# Nanobody mutations against a Cohaesibacter L,D-transpeptidase catalytic domain

Target domain: MLALGHSLISYLKTKIFTPLSKTAALGLMLTALLGATPSFATVNDEIQIRVDLAKQKMFVSINGWKKYTWPISSAREGFDTPEGLYRPTRMYETYRSKEYNNAPMPYSIFFYRGYAIHGTSAVKSLGTPASHGCIRLDPDNAKQLYELVDVNGKNNTRVFIH

Starting nanobody (numbered sequentially, as is the target): QVQLVESGGGSVQAGGSLRLSCAASGVIFSILAMGWFRQAPGKQREFVAAITGDGGKTYYADSVKGRFTITRDNAKNTMYLQMDSLKPEDTAVYYCNALILGLNGGARSYWGQGTQVTVSS

In silico complex, binder last:
Amino acid sequence: MLALGHSLISYLKTKIFTPLSKTAALGLMLTALLGATPSFATVNDEIQIRVDLAKQKMFVSINGWKKYTWPISSAREGFDTPEGLYRPTRMYETYRSKEYNNAPMPYSIFFYRGYAIHGTSAVKSLGTPASHGCIRLDPDNAKQLYELVDVNGKNNTRVFIH
Amino acid sequence: QVQLVESGGGSVQAGGSLRLSCAASGVIFSILAMGWFRQAPGKQREFVAAITGDGGKTYYADSVKGRFTITRDNAKNTMYLQMDSLKPEDTAVYYCNALILGLNGGARSYWGQGTQVTVSS
Repeated sequence: MLALGHSLISYLKTKIFTPLSKTAALGLMLTALLGATPSFATVNDEIQIRVDLAKQKMFVSINGWKKYTWPISSAREGFDTPEGLYRPTRMYETYRSKEYNNAPMPYSIFFYRGYAIHGTSAVKSLGTPASHGCIRLDPDNAKQLYELVDVNGKNNTRVFIH
Repeated sequence: QVQLVESGGGSVQAGGSLRLSCAASGVIFSILAMGWFRQAPGKQREFVAAITGDGGKTYYADSVKGRFTITRDNAKNTMYLQMDSLKPEDTAVYYCNALILGLNGGARSYWGQGTQVTVSS
């Protein structure tokens, strides 16, 4: 099975008609299509969301190209923002925290259990740890990120928190 | 040009062990993290384990904690996954992943071709 990488490949896979007027030619064409076997289940048209907890910054890359650098707030002392490699699990344009007194979490992108990236009205605190564990963004930046992930798909988005 | 080459897959009985390796070559700039993902037939690719480029932090999926150990040989640009107490549900294709910093300050994921791990009852 060929990896469906980049370039020309897709149009070639659909053009395997030769007019060998024998029934065997049709069987060969079907076998060739059946034989396409990439090792990968998903193709990388990737949104990379990298959160640097020490710097309190988010770096957003699209297919390896830097797109945004934003200040964030992660967990303050006494709480944890879980480090790791994640993928978005759930997304809500409007969400209110059940755990924290129905606090608004606009443009929420959940990545692990109840942890999310979301917009905050507490913009003055961005760049320093201030949350109970979620990653806070300026509301306009949260909206931009949300739309980017929504259009490109959760399965094409990776979140690295370190 | 970045390449990631996995090795160490194979078949083993339940309770056995395997050690996967992933060698990175063609890296001009920093590796921010390396990790393992796996995909069983009919399922989505899922996170298994990761290690930071400097080797200072490791991360594990809940399903493998205490059984799998990720390490890195900094001198060789090689990552290892020691898989102990293997279970049939660990059967999957295991993919090496590397998050690599580029010239423009952006980051990109690279994937290996995968290595099959099969755990028999």

All structures and binding outcomes here are computed predictions, untested by experiment.

## Tyr59Phe and Arg108Leu

The nanobody's Tyr59 (CDR2) hydrogen-bonds to target Glu83 and packs against Glu83 and Gly84. Its Arg108 (CDR3) rests on target Asn63 and Gly64. For this variant, predicted binding strength shrinks sharply, and no reliable pose emerges. Both mutations remove polar groups beside polar target residues, and either could be responsible. The starting sequence remains the working design.

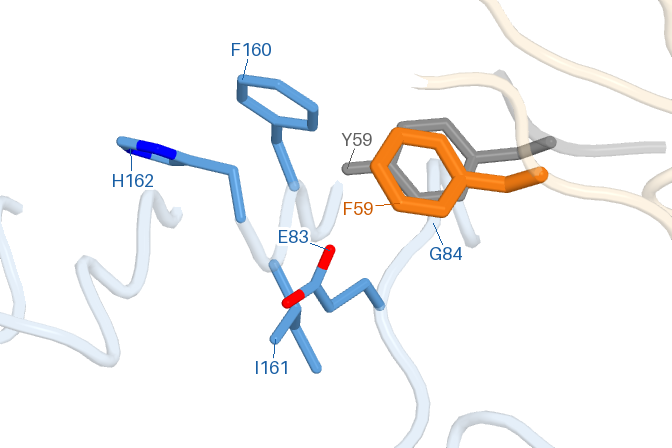
Tyr59Phe near target Glu83, Gly84 and Phe160, with the old side chain gray, the new one orange and target residues blue. These views use one predicted model apiece and draw its polar contacts as dashes; only those that persist from model to model count as bonds in the text.

## Ser109Tyr

Ser109 (CDR3) hydrogen-bonds to target Glu46 and Gln48. The mutation seems to hurt predicted binding. Tyrosine lies against target Arg158 instead and the pose shifts, suggesting that the ring is too bulky here. Serine stays.

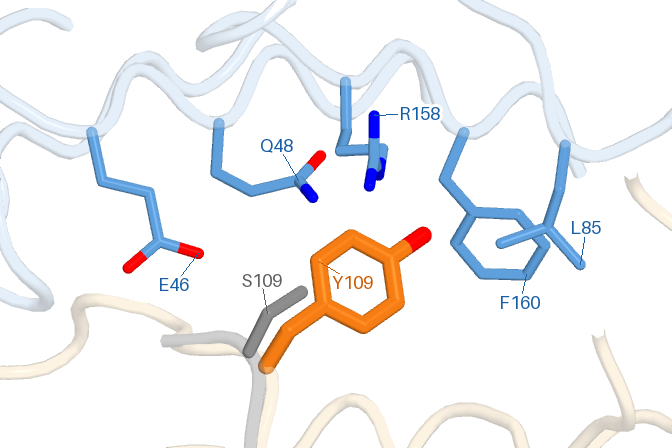
Ser109Tyr with target Glu46, Gln48 and Arg158.

## Gly106Arg and Ser109Asp

Gly106 (CDR3) grazes target Ser61, Gly64, Trp65 and Lys66, while Ser109 bonds to target Glu46 and Gln48. In this mutant, predicted binding is greatly diminished, and its placement is uncertain. Arginine may crowd the loop, or aspartate may repel target Glu46. Neither is kept.

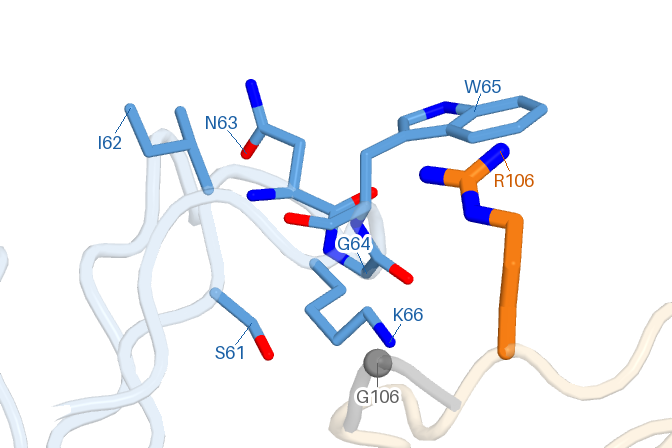
Gly106Arg laid onto the earlier pose, beside target Ser61 through Lys66.

## Phe29Gly

Phe29 (CDR1) has no lasting contact with the target. With glycine, predicted binding strength grows. Gly29 makes no steady contact either, though framework Asp62 gains a hydrogen bond to target Tyr112. The effect is presumably indirect, perhaps through how CDR1 settles without the ring. This becomes the working design.

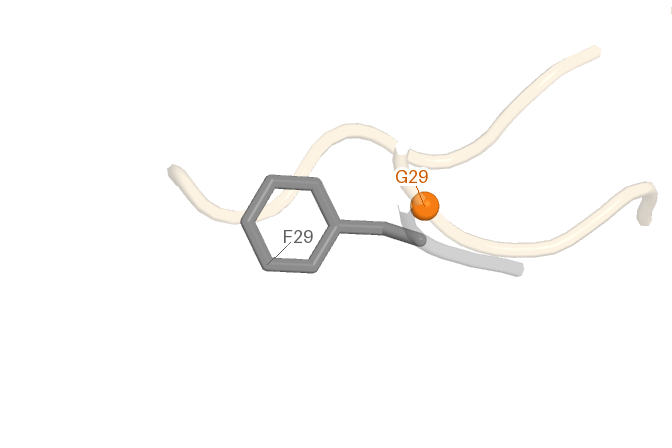
Phe29Gly, with no target residue close enough to draw.

## Ala50Leu and Ser109Arg

Ala50 (CDR2) sits against target Leu85, and Ser109 bonds to target Glu46 and Gln48. The pair seems to hurt predicted binding severely, leaving no dependable pose. Both side chains grow, so crowding at either site is plausible. Both mutations are dropped.

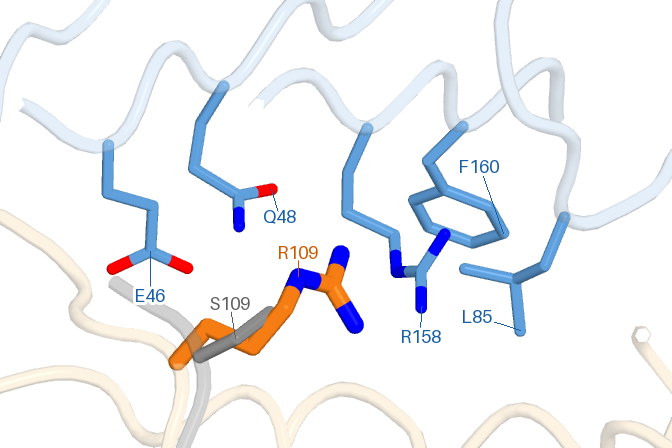
Ser109Arg laid onto the earlier pose, near target Glu46, Gln48 and Arg158.

## Gly106Ala and Arg108Lys

Gly106 brushes target Ser61, Gly64 and Lys66, and Arg108 lies on target Asn63 and Gly64. Modelled binding is greatly diminished, and the nanobody cannot be placed with confidence. Lysine keeps the charge, whereas alanine restricts the backbone, making Gly106Ala the likelier suspect, though this design cannot separate them. The working design is unchanged.

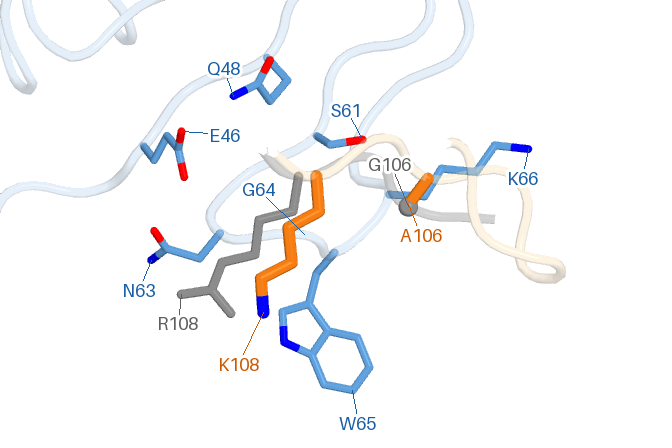
Arg108Lys and Gly106Ala beside target Ser61, Asn63, Gly64 and Lys66.

## Ser109Thr

Ser109 bonds to target Glu46 and Gln48, using its backbone as well for Glu46. With threonine, predicted binding strength persists at about the same level. Thr109 only skims target Thr42, Val43, Gln48 and Arg158, while the nanobody's Arg108 gains a hydrogen bond to the backbone of target Asn63. Small size may therefore matter more than serine's particular bonds. With no clear gain, serine stays.

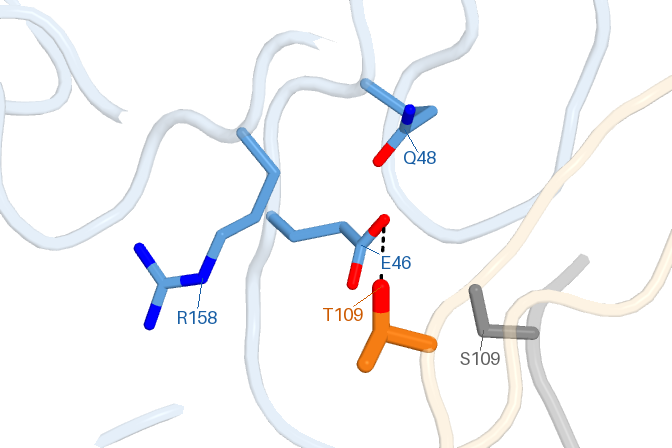
Ser109Thr with target Glu46, Gln48 and Arg158.

## Leu32Tyr and Ala107Gly

Leu32 (CDR1) packs against target Arg50, and the backbone of Ala107 (CDR3) hydrogen-bonds to target Ser61. These mutations appear to do major harm to predicted binding. Tyr32 touches target Arg50, Phe160 and His162, and Gly107 keeps the backbone bond, but Ser109 loses its bond to target Gln48. The ring may displace the nanobody, or glycine may loosen CDR3. Neither is carried forward.

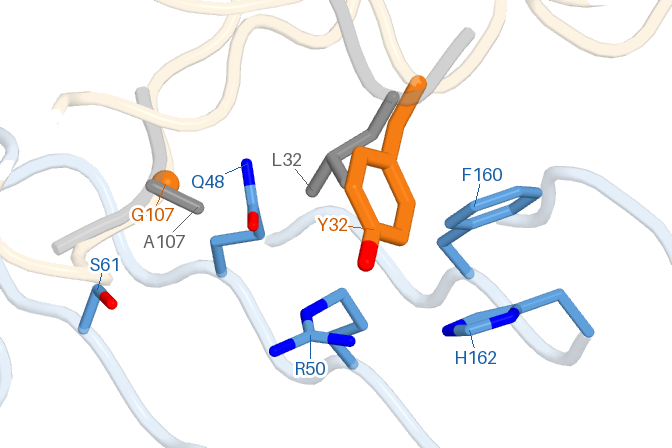
Leu32Tyr and Ala107Gly with target Arg50, Ser61, Phe160 and His162.

## Ala33Leu and Gly56Ser

Ala33 (CDR1) touches target Phe160, while Gly56 (CDR2) has no steady partner. In this mutant, predicted binding is enhanced. Leu33 reaches both Leu85 and Phe160 on the target, as Ala50 loses its contact with Leu85. Ser56 still makes no lasting contact. Better filling of this hydrophobic patch is the likely reason, although neither mutation is tested alone. Both enter the working design.

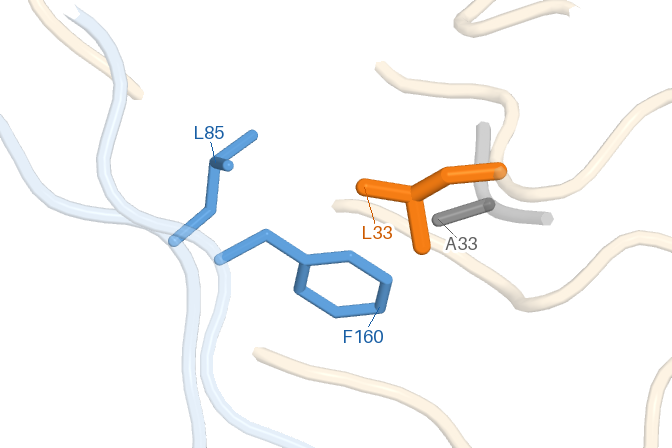
Ala33Leu with target Leu85 and Phe160.

## Leu99Asp and Gly106Leu

Leu99 (CDR3) rests on target Gln48, and Gly106 lightly touches target Ser61 and Gly64 through Lys66. Predicted binding strength shrinks drastically, with no trustworthy pose. Aspartate may bury a charge where a hydrophobic side chain sat, and leucine may not fit at 106. Both are discarded.

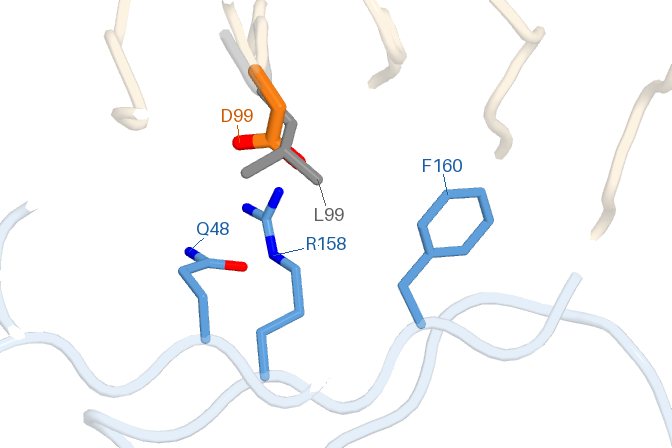
Leu99Asp laid onto the earlier pose, near target Gln48, Arg158 and Phe160.

## Lys57His and Arg108Thr

Lys57 (CDR2) forms a salt bridge with target Glu83, and Arg108 contacts target Asn63 and Gly64. The pair seems very damaging to predicted binding, and no clear pose results. Mostly neutral histidine is unlikely to sustain the salt bridge, and threonine lacks arginine's reach and charge. Either could matter, and neither is kept.

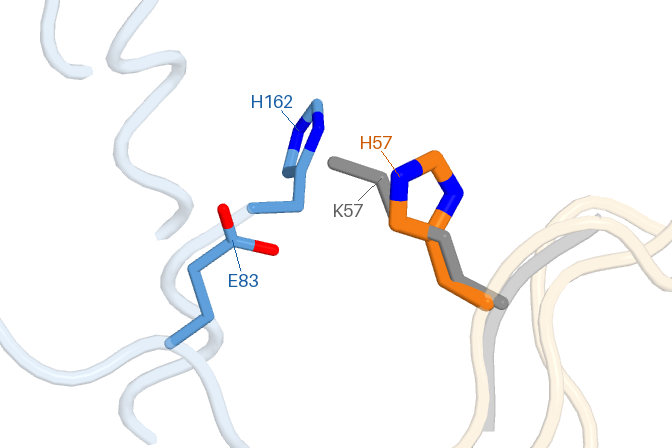
Lys57His laid onto the earlier pose, near target Glu83 and His162.

## Gly106Ala

Gly106, in glancing contact with target Ser61 and Gly64 through Lys66, is now mutated alone. Modelled binding is greatly diminished. Ala106 presses on target Gly64, Trp65 and Lys66, and the nanobody's Val2 and Leu4 pick up contacts with target Ala41. Despite these additions, even a methyl group seems to disturb the loop's fit, consistent with the other replacements here. Glycine stays.

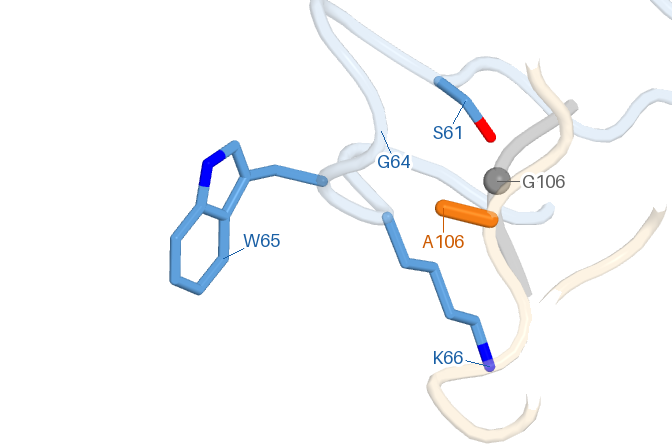
Gly106Ala beside target Ser61, Gly64, Trp65 and Lys66, with the old binder laid onto the new pose.

## Ala107Pro

Ala107 bonds through its backbone to target Ser61. With proline, predicted binding strength falls. That bond survives, and the nanobody adds contacts from Asn104 to target Trp65, Gly106 to target Gly64, and Ser109 to target Arg158. However, Leu32 leaves target Arg50, and Asn104 loses its bond to the target's Gly64 backbone. The rigid ring probably reseats CDR3 less favorably, and alanine is retained.

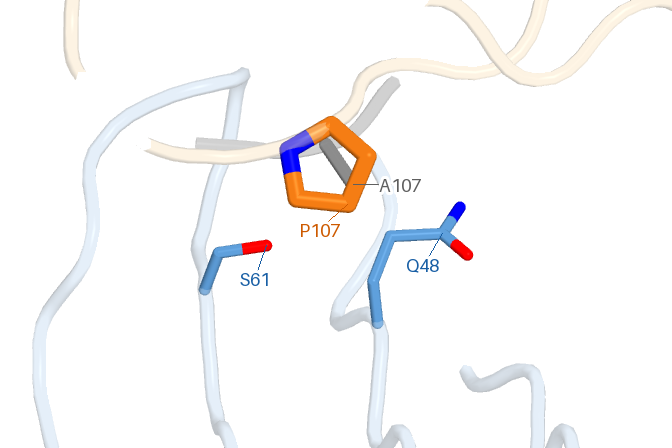
Ala107Pro near target Gln48 and Ser61, with the old binder laid onto the new pose.

## Gly29Ser

Gly29 makes no steady target contact. Serine seems not to matter for predicted binding. It also stays clear of the target, while the nanobody's Asn104 gains contact with target Trp65. Either small residue apparently suits this position, and the working design keeps glycine.

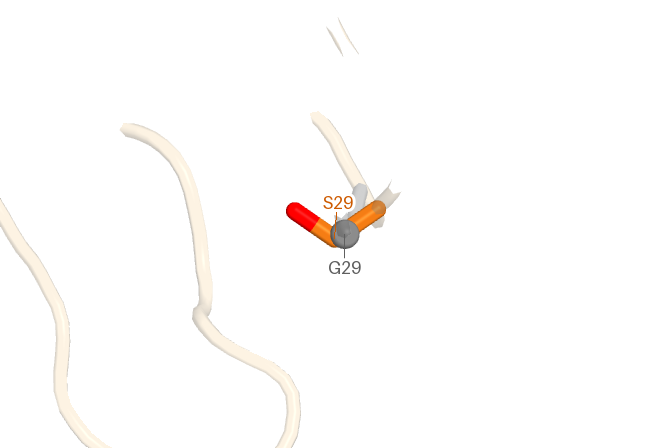
Gly29Ser, with no target residue within drawing range.

## Ala107Val and Ser109Asp

Ala107 bonds to target Ser61, and Ser109 to target Glu46. In this mutant, predicted binding is greatly diminished. Val107 keeps its backbone bond and touches target Gln48, while Asp109 trades Glu46 for a salt bridge with target Arg158. The pose shifts and Leu99 loses target Gln48, so the new contacts may come at the cost of the overall fit. Neither mutation is kept.

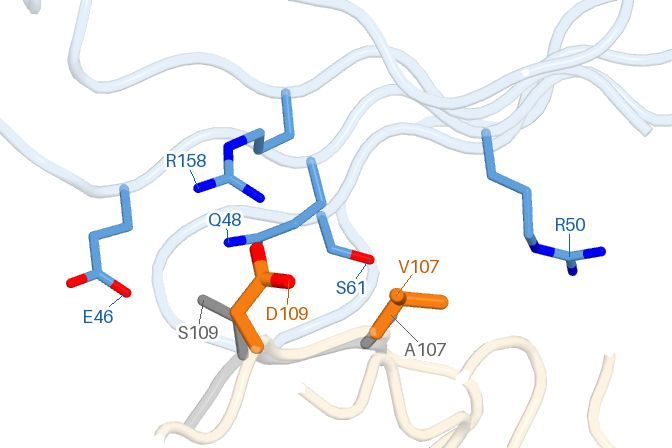
Ala107Val and Ser109Asp with target Glu46, Gln48, Ser61 and Arg158.

## Leu33Val and Arg108Lys

Leu33 covers target Leu85 and Phe160, and Arg108 lies on target Asn63 and Gly64. For this variant, predicted binding strength grows. Val33 keeps both hydrophobic partners, and Lys108 touches only Gly64. The contacts do not explain the gain or show which mutation supplies it. Lysine is tolerated here, which supports Gly106Ala as the cause of their earlier joint loss. Val33 and Lys108 join the working design.

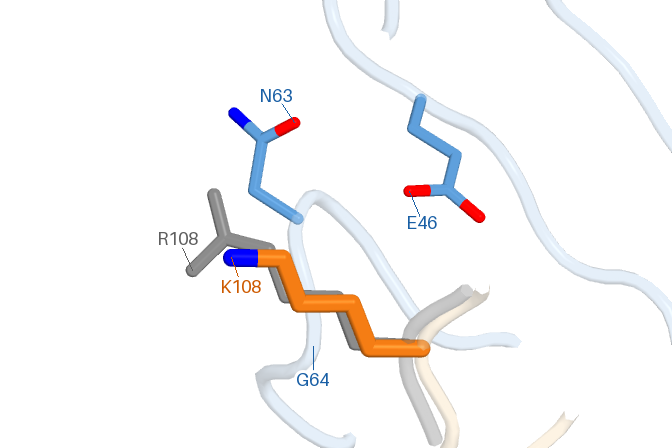
Arg108Lys with target Glu46, Asn63 and Gly64.

## Leu32Arg and Lys57Arg

Leu32 lies against target Arg50, and Lys57 packs and forms a salt bridge with target Glu83. The pair seems to hurt predicted binding badly. Arg57 preserves the salt bridge, while Arg32 touches target Phe160 but brings its positive charge close to target Arg50. Repulsion is the likelier cause, though it is not isolated. Both mutations are dropped.

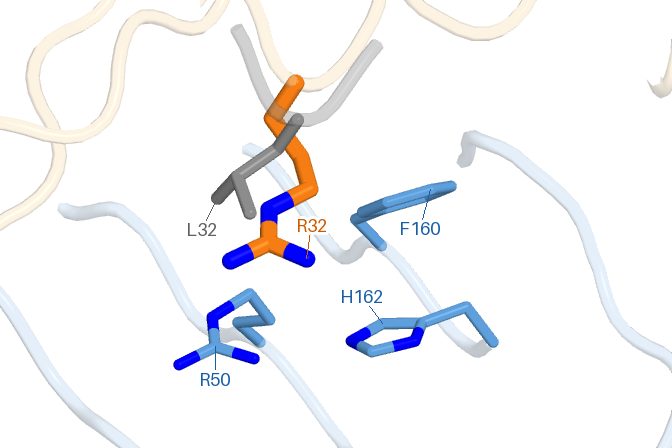
Leu32Arg with target Arg50, Phe160 and His162.

## The resulting design

The best design carries Phe29Gly, Ala33Val, Gly56Ser and Arg108Lys. Its predicted binding is far better than the starting nanobody's, and its interface is modelled with confidence.

Final sequence: QVQLVESGGGSVQAGGSLRLSCAASGVIGSILVMGWFRQAPGKQREFVAAITGDGSKTYYADSVKGRFTITRDNAKNTMYLQMDSLKPEDTAVYYCNALILGLNGGAKSYWGQGTQVTVSS

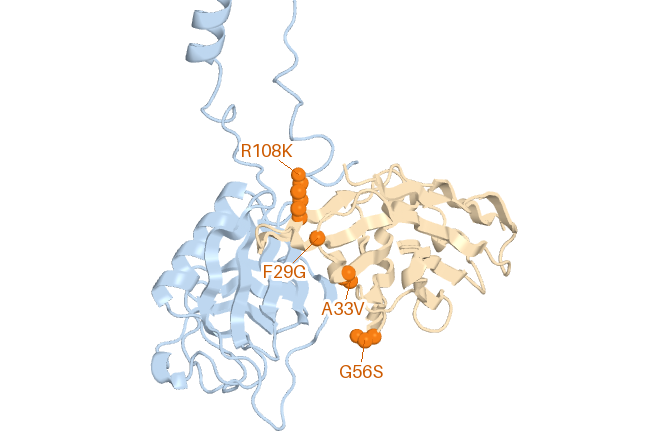
The final complex, with the target pale blue, the nanobody pale orange and side chains that differ from the start as orange spheres.

## What the predictions favor

The predictions favor hydrophobic cover for target Leu85 and Phe160. A medium aliphatic residue at nanobody position 33 reaches both, supported by framework Phe47 on Leu85 and by Leu99 on Phe160 and Gln48. Nearby, uncharged Leu32 suits target Arg50, and Lys57 supplies a positive partner for target Glu83. The nanobody's Tyr59 packs across target Glu83, Gly84 and Phe160.

CDR3 appears to depend on shape and backbone hydrogen bonds: Asn104 to the backbone of target Gly64, and the backbones of Ala107 and Ser109 to target Ser61 and Glu46. The favored residues are glycine at 106, alanine at 107, lysine or arginine at 108, and serine or threonine at 109. Away from the interface, position 29 does better with a small residue.

The clearest things to avoid are any side chain at 106, proline at 107 and a bulky ring at 109. Charge at 32, 99 or 109, and loss of charge at 57 or 108, also look unfavorable, though that evidence comes only from paired mutations.